# Sequence changes in a 66-residue minibinder against an archaeal adenylate kinase

## Sequences

Target, adenylate kinase (possibly one domain of it): MGPSCVLAVSGTPGTGKTHLCAELALHGWSVLSLADLARQHGCIGAMDEKDDAAPIDVHRLADAWSPPVEGRWLVDGHLAHLLDADGIVLLRCAPAQLEQRLLERGYAKGKVQANVEWEMLAGHWSELMEFEIERPLLELDAGSMTIAELVERISAWVEAGLSGPSTAEQAAAAIDWLAESSN

Starting design: FANIIFNLPRVVKKFKDSKTLEDIAEKITSLLFKNGLFSPFKDYKEFYDYVLEELKTNPELKAILK

Folding the sequences together gives this model.
Amino acid sequence: MGPSCVLAVSGTPGTGKTHLCAELALHGWSVLSLADLARQHGCIGAMDEKDDAAPIDVHRLADAWSPPVEGRWLVDGHLAHLLDADGIVLLRCAPAQLEQRLLERGYAKGKVQANVEWEMLAGHWSELMEFEIERPLLELDAGSMTIAELVERISAWVEAGLSGPSTAEQAAAAIDWLAESSN
Amino acid sequence: FANIIFNLPRVVKKFKDSKTLEDIAEKITSLLFKNGLFSPFKDYKEFYDYVLEELKTNPELKAILK
Repeated sequence: MGPSCVLAVSGTPGTGKTHLCAELALHGWSVLSLADLARQHGCIGAMDEKDDAAPIDVHRLADAWSPPVEGRWLVDGHLAHLLDADGIVLLRCAPAQLEQRLLERGYAKGKVQANVEWEMLAGHWSELMEFEIERPLLELDAGSMTIAELVERISAWVEAGLSGPSTAEQAAAAIDWLAESSN
Repeated sequence: FANIIFNLPRVVKKFKDSKTLEDIAEKITSLLFKNGLFSPFKDYKEFYDYVLEELKTNPELKAILK
């Protein structure tokens, strides 16, 4: 029996959050949908036809939601990094691969471009900094790793007590898709 | 401001081959504003003016531009 833990699994749409959460559920994790949490707390607005989704008032949800204190839980959602969890798993995916995945899902070209551009700009890192979020964070390049590798990295990180550099220190070494192709 | 400090050096590199600082500022502002990455500025003009002044005065950005 491992330690109790709540992880926010976040990243741009198309990085594989839901697939990873489904796989982790086979390893003793329970999954909470960000959309379901928002609905339960009355934090969902009217449908946004531009995004083909109802917006979530994530700041109000973050204020209202109390994370579980026992068990192993995942919060699955592209805004989950803004919630009060024990740690953040931030999934990244190279823009070209993300574009391919989103086109295959049937996203409109404008929505594909918006998400790819957001990922290229490391938009989730910008949000972490804007809101001064300092929680244990594991950044993973989901486009270059198998699901088994992702599960192994997360499991090892949890067993190590979510140890690692501060969020601010990690930002300096964050995956930067704008870098000169040198990795 | 930490989000802006994170974004500017990275995005400046993308446009370093542009002809003028004003052209660079416009491209940066357009890109970041389109993505909502302009907090805490109130509008496009305020953000553009800030970016342009940073390009003119910030040693880190000037080093990127040479």

## The target site

The site combined nonpolar surface (Leu121, Ala122, Trp125, Met129 and Ala171) with acidic residues (Glu117, Glu130 and Asp176). Two binder helices covered it. In helix 1, Phe6 packed against Ala122, Trp125 and Met129, while Arg10 formed a salt bridge with Asp176. In helix 2, Leu31 and Leu32 lay against Leu121, and Lys34 paired with Glu117. In the loop that followed, Leu37 met Trp118 and Leu121, and Ser39 hydrogen-bonded to Glu130.

All structures and binding effects described here were computed, not measured; they are plausible but remain predictions. Each mutant was compared with the reference, the best design up to that point, and replaced it only if predicted to bind better.

## N3G + N7L + D23E

This triple mutant was predicted to strengthen binding greatly, and it became the reference. Asn3, at the start of helix 1, had packed on Ser126 and Glu130; Gly3 instead made a backbone hydrogen bond to Glu130, as did Phe1 and Ala2. Asn7 had hydrogen-bonded to Ser126, whereas Leu7 packed on it. Residue 23 had no steady target contact before or after. The closer backbone approach to Glu130 may have helped, perhaps because glycine is so small, but the three mutations were not separated.

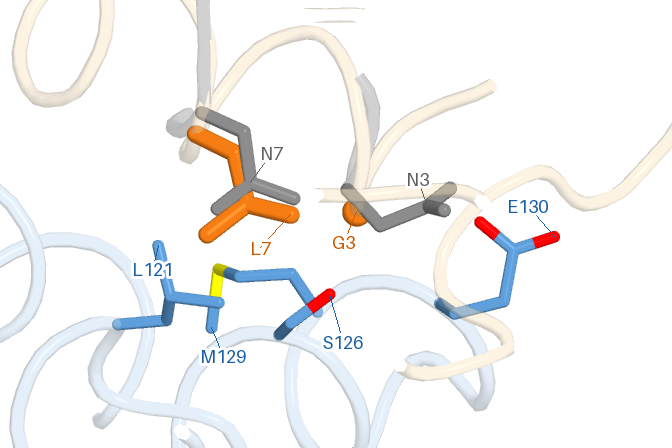
N3G and N7L near target residues Leu121, Ser126, Met129 and Glu130, with old side chains in gray, new ones in orange and the target in blue. Each close-up shows one of several predicted models, with close polar atoms joined by dashes; the discussion ignores those that don't recur across predictions.

## L31D

Binding was predicted to be weakened greatly by this single mutation, so the reference stood. Leu31, in helix 2, had packed on Glu117 and Leu121 of the target. With Asp31 the model gave no reliable placement at the site. A likely reason is charge: aspartate put a negative group beside Glu117, where a nonpolar side chain had been.

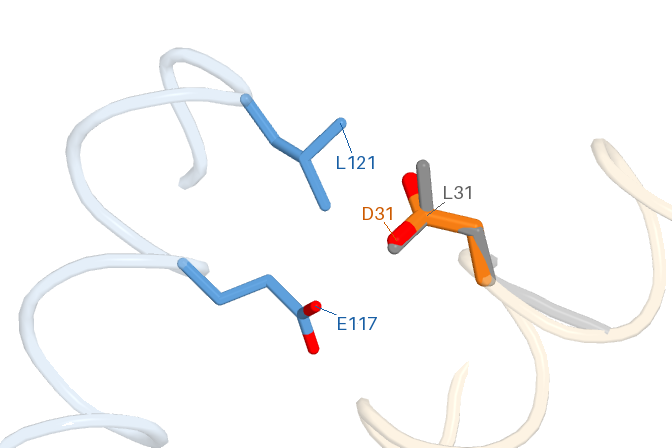
L31D laid onto the earlier design's pose, with target residues Glu117 and Leu121.

## G3A + K34R + S39G

The combination was predicted to weaken binding, and none of it was kept. Ala3 packed on Ser126 but lost the backbone hydrogen bond to Glu130; Ala2 lost its own bond there, and Leu7 its packing on Ser126. Arg34 kept the salt bridge with Glu117. Gly39 lost the hydrogen bond Ser39 had made to Glu130, as expected of a residue with no side chain to offer one. The shares of G3A and S39G in the result cannot be told apart.

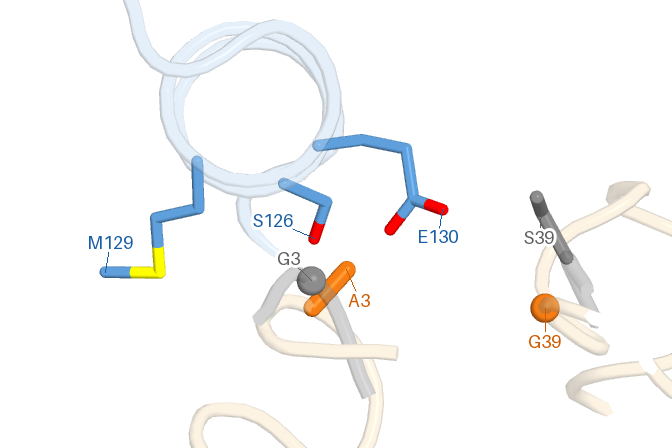
G3A and S39G, with target residues Ser126, Met129 and Glu130.

## K13D + L31M + S39G

This mutant was predicted to diminish binding severely, leaving the reference unchanged. Lys13, in helix 1, had formed a salt bridge with Asp176; Leu31 had packed on Glu117 and Leu121; Ser39 had bonded to Glu130. None of the three replacements could be placed with confidence. Asp13 would set like charges near each other at Asp176, a plausible source of trouble, though the effect of each mutation remains unresolved.

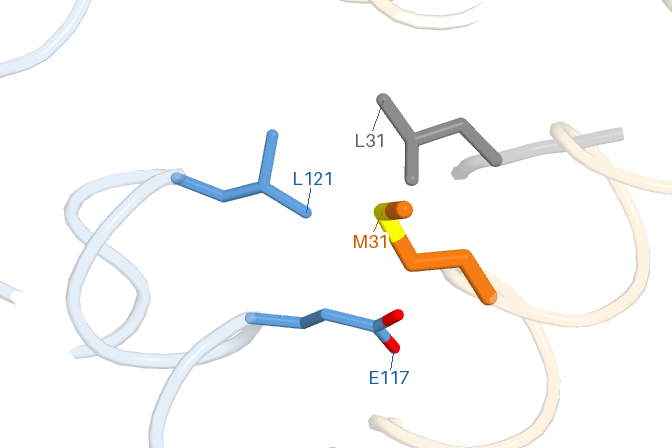
L31M, with target residues Glu117 and Leu121.

## K14W

Tryptophan at position 14 was predicted to weaken binding, and Lys14 was retained. Lys14, in helix 1, had packed on Leu178. Trp14 reached Met120 and Leu121 as well, and Gly3 gained a backbone hydrogen bond to Ser126. Elsewhere, Arg10 lost its packing on Ala174, and Asn35 exchanged packing on Glu117 for packing on Trp118. The bulk of tryptophan may have disturbed these neighbors, but the contacts alone do not settle the matter.

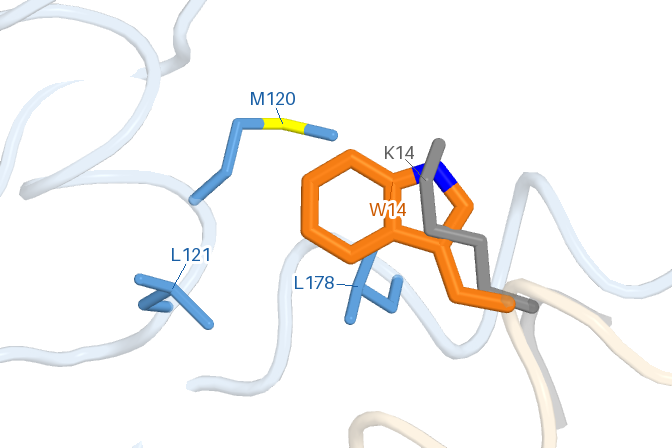
K14W, with target residues Met120, Leu121 and Leu178.

## A2T + G3K + K13V

Together these mutations were predicted to weaken binding greatly; the reference carried on. Ala2 had packed on Met129, and both Ala2 and Gly3 had made backbone hydrogen bonds to Glu130, while Lys13 had paired with Asp176. No trustworthy pose emerged for the mutant. Valine cannot replace the charge of Lys13, which may be part of the explanation, but the changes at positions 2 and 3 were not tested apart from it.

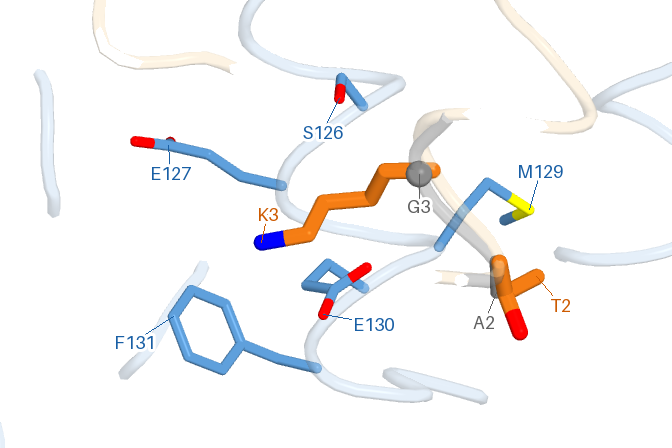
A2T and G3K laid onto the earlier design's pose, near target residues Ser126, Glu127, Met129, Glu130 and Phe131.

## A2L + V11I + K34L

A large loss of binding was predicted for this mutant, and it was set aside. Ala2 had its contacts with Met129 and Glu130, Val11 only grazed Leu121 and Leu178, and Lys34 had its salt bridge with Glu117. The replacements had no dependable position in the model. Leu34 removed a positive charge facing an acid, a reasonable partial cause, although larger side chains were introduced at positions 2 and 11 too.

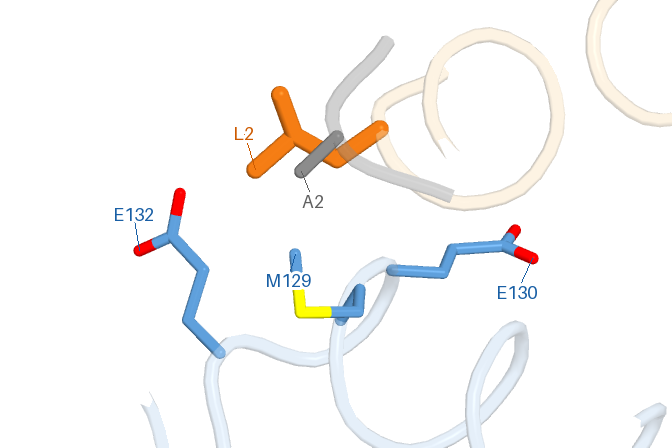
A2L, with target residues Met129, Glu130 and Glu132.

## R10F

This mutation was predicted to diminish binding severely, so Arg10 stayed. In the reference, the Arg10 side chain hydrogen-bonded to the backbone of Ala171, Ala174 and Ile175 and packed on Ala174 and Asp176. Phe10 kept only the packing on Asp176. Lys14 also left Leu178, and Leu31 and Asn35 no longer packed on Glu117. Phenylalanine's nonpolar side chain could not supply the lost hydrogen bonds, which probably accounts for much of the effect.

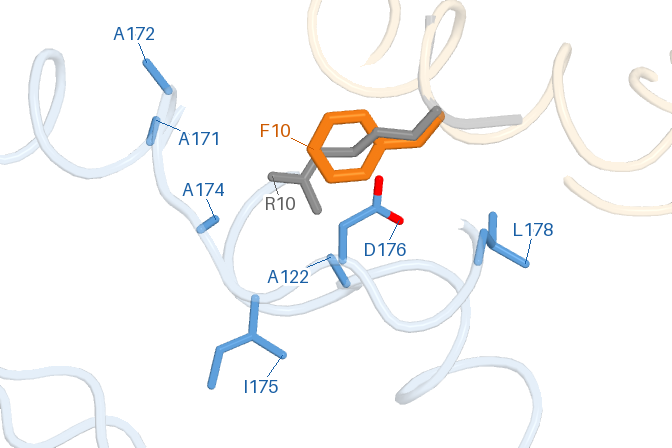
R10F, with target residues Ala122, Ala171, Ala172, Ala174, Ile175, Asp176 and Leu178.

## R10Q

Glutamine at the same position was likewise predicted to weaken binding greatly, and the reference held. Gln10 is polar and can hydrogen-bond, yet the model found no convincing pose in which it took over the arginine's contacts. It is shorter than arginine and uncharged, which may leave it poorly suited to a site beside Asp176.

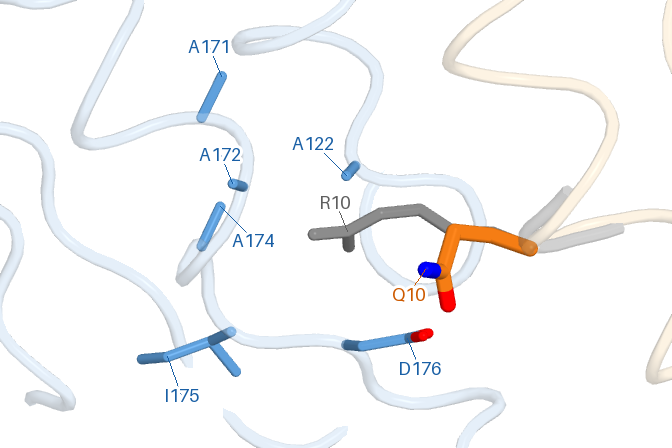
R10Q laid onto the earlier design's pose, with target residues Ala122, Ala171, Ala172, Ala174, Ile175 and Asp176.

## K34E

Reversing the charge in helix 2 was predicted to weaken binding, and Lys34 was kept. Lys34 had formed a salt bridge with Glu117; Glu34 placed a second negative charge close to that residue. Repulsion between the two is the likely explanation.

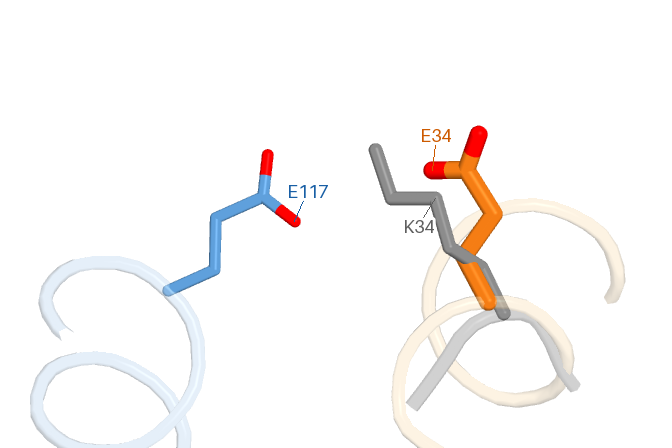
K34E, with target residue Glu117.

## G3P

Proline at position 3 was predicted to diminish binding severely, and the mutation was not adopted. Pro3 packed on Ser126, Met129 and Glu130, but the backbone hydrogen bonds from residues 1, 2 and 3 to Glu130 all disappeared, along with Ala2's packing on Met129. Proline is rigid and has less capacity for backbone hydrogen bonding, which fits these losses.

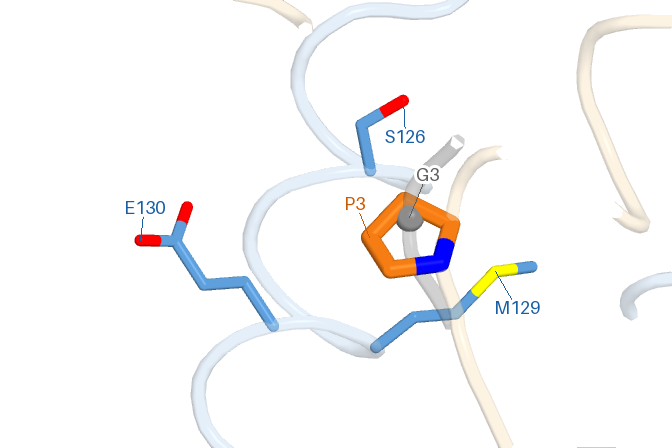
G3P, with target residues Ser126, Met129 and Glu130.

## F1N + A2I + K13R

The mutant was predicted to weaken binding, so the reference remained in place. Asn1, in the loop before helix 1, had no steady target contact. Ile2 packed on Met129 and Glu132, but the backbone hydrogen bonds from positions 1, 2 and 3 to Glu130 were gone. Arg13 did not keep the salt bridge with Asp176 despite its positive charge. The larger side chain at position 2 may have shifted this end of the helix, though F1N could have contributed equally.

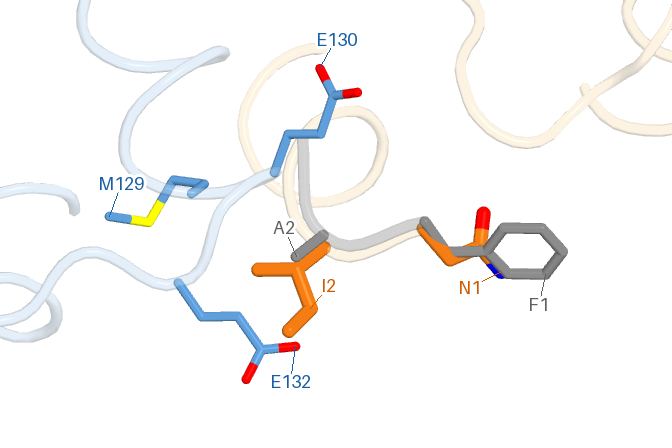
F1N and A2I, with target residues Met129, Glu130 and Glu132.

## F1Y + R10Q + K13E

Binding was predicted to be greatly weakened, and the reference was unchanged. Phe1 had bonded to Glu130 through its backbone, and Arg10 and Lys13 had both engaged the region around Asp176. The modelled mutant had no settled pose. Two positive charges were lost near Asp176 and a negative one was added, a probable cause; R10Q had already been harmful alone in the predictions, while F1Y cannot be judged from this result.

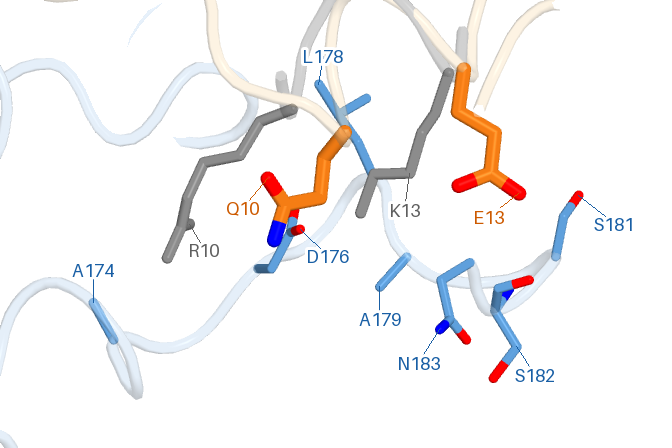
R10Q and K13E laid onto the earlier design's pose, near target residues Ala174, Asp176, Leu178, Ala179, Ser181, Ser182 and Asn183.

## R10V + K13I + L37M

This combination was predicted to cause a large drop in binding, and nothing was carried forward. Val10 and Ile13 replaced the two basic residues near Asp176, while Met37 replaced the loop leucine that had packed on Trp118 and Leu121. No replacement had a confident position. Loss of both positive charges is the simplest explanation, with the part played by L37M unknown.

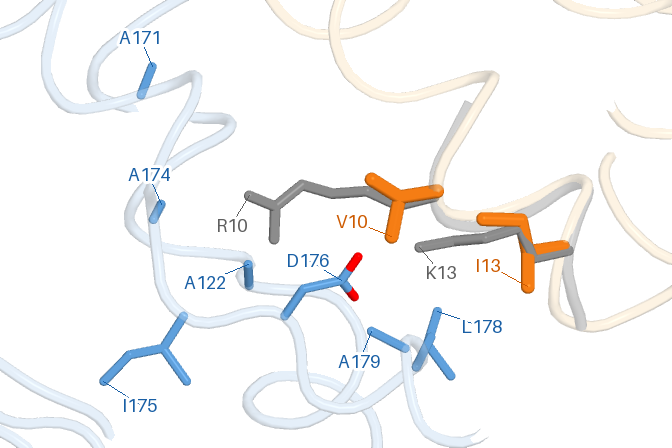
R10V and K13I laid onto the earlier design's pose, near target residues Ala122, Ala171, Ala174, Ile175, Asp176, Leu178 and Ala179.

## K34Y

Tyrosine at position 34 was predicted to weaken binding, and Lys34 was retained again. The salt bridge with Glu117 vanished, and Tyr34 made no steady contact of its own. An uncharged aromatic ring probably could not make up for the missing positive charge.

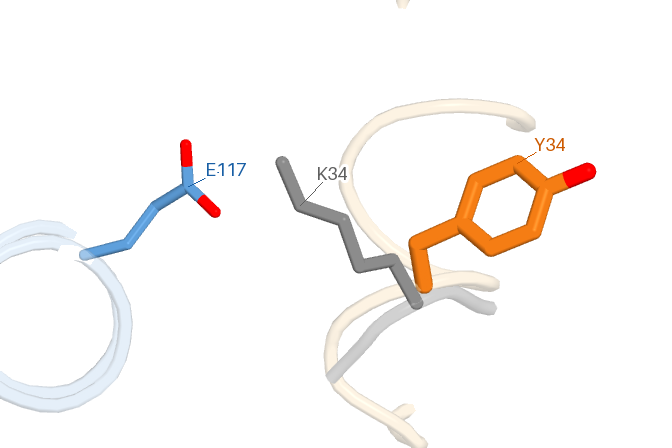
K34Y, with target residue Glu117.

## F1R

This mutation was predicted to strengthen binding, and it was taken into the reference. Arg1 kept the backbone hydrogen bond to Glu130 that Phe1 had made, and Gly3 gained one to Ser126, while Lys14 lost its packing on Leu178. Arginine's positive charge may suit the neighborhood of Glu130, but no side-chain contact was seen to confirm this.

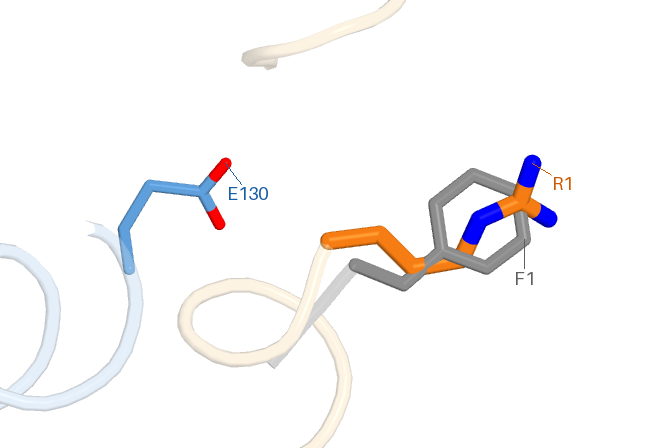
F1R, with target residue Glu130.

## Final design

The best design overall carried F1R + N3G + N7L + D23E and was predicted to bind far more strongly than the starting design, with a confidently modelled interface.

Final design: RAGIIFLLPRVVKKFKDSKTLEEIAEKITSLLFKNGLFSPFKDYKEFYDYVLEELKTNPELKAILK

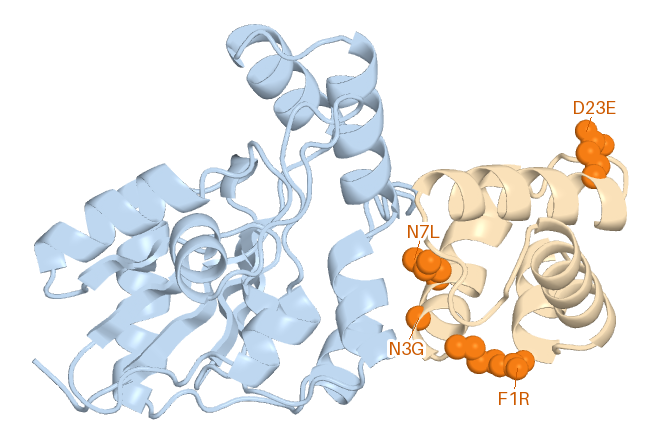
The whole final complex, with the target in pale blue, the binder in pale orange and the side chains that differ from the start as orange spheres.

## What this target wants from a binder

The predictions favor a basic residue wherever the binder faces an acid. Position 10 has the clearest case: arginine reached the backbone of Ala171, Ala174 and Ile175, and phenylalanine or glutamine alone was predicted to be very costly. Position 34 favors a positive charge opposite Glu117; glutamate and tyrosine each weakened predicted binding, while arginine kept the salt bridge but was tested only in company. Lysine at position 13 looks useful against Asp176, though every change there came with others.

At the start of helix 1, the predictions favor a small, flexible residue at position 3 that lets the backbone meet Glu130. Proline is best avoided there; alanine and lysine fared poorly only within combinations. Alanine at position 2 also appears suitable, with the same doubt about its larger replacements. Arginine was favored over phenylalanine at position 1.

The nonpolar surface calls for nonpolar side chains. Leu31 should not become aspartate, and methionine there remains unresolved. Phe6, Leu32 and Leu37 fill similar roles, but the first two were never varied and Leu37 was changed only in a group. Ser39 offers Glu130 a hydrogen bond that glycine cannot, although its separate value is unproven. Finally, added bulk is not a gain in itself: tryptophan at position 14 touched more of the target, yet was predicted to bind less well.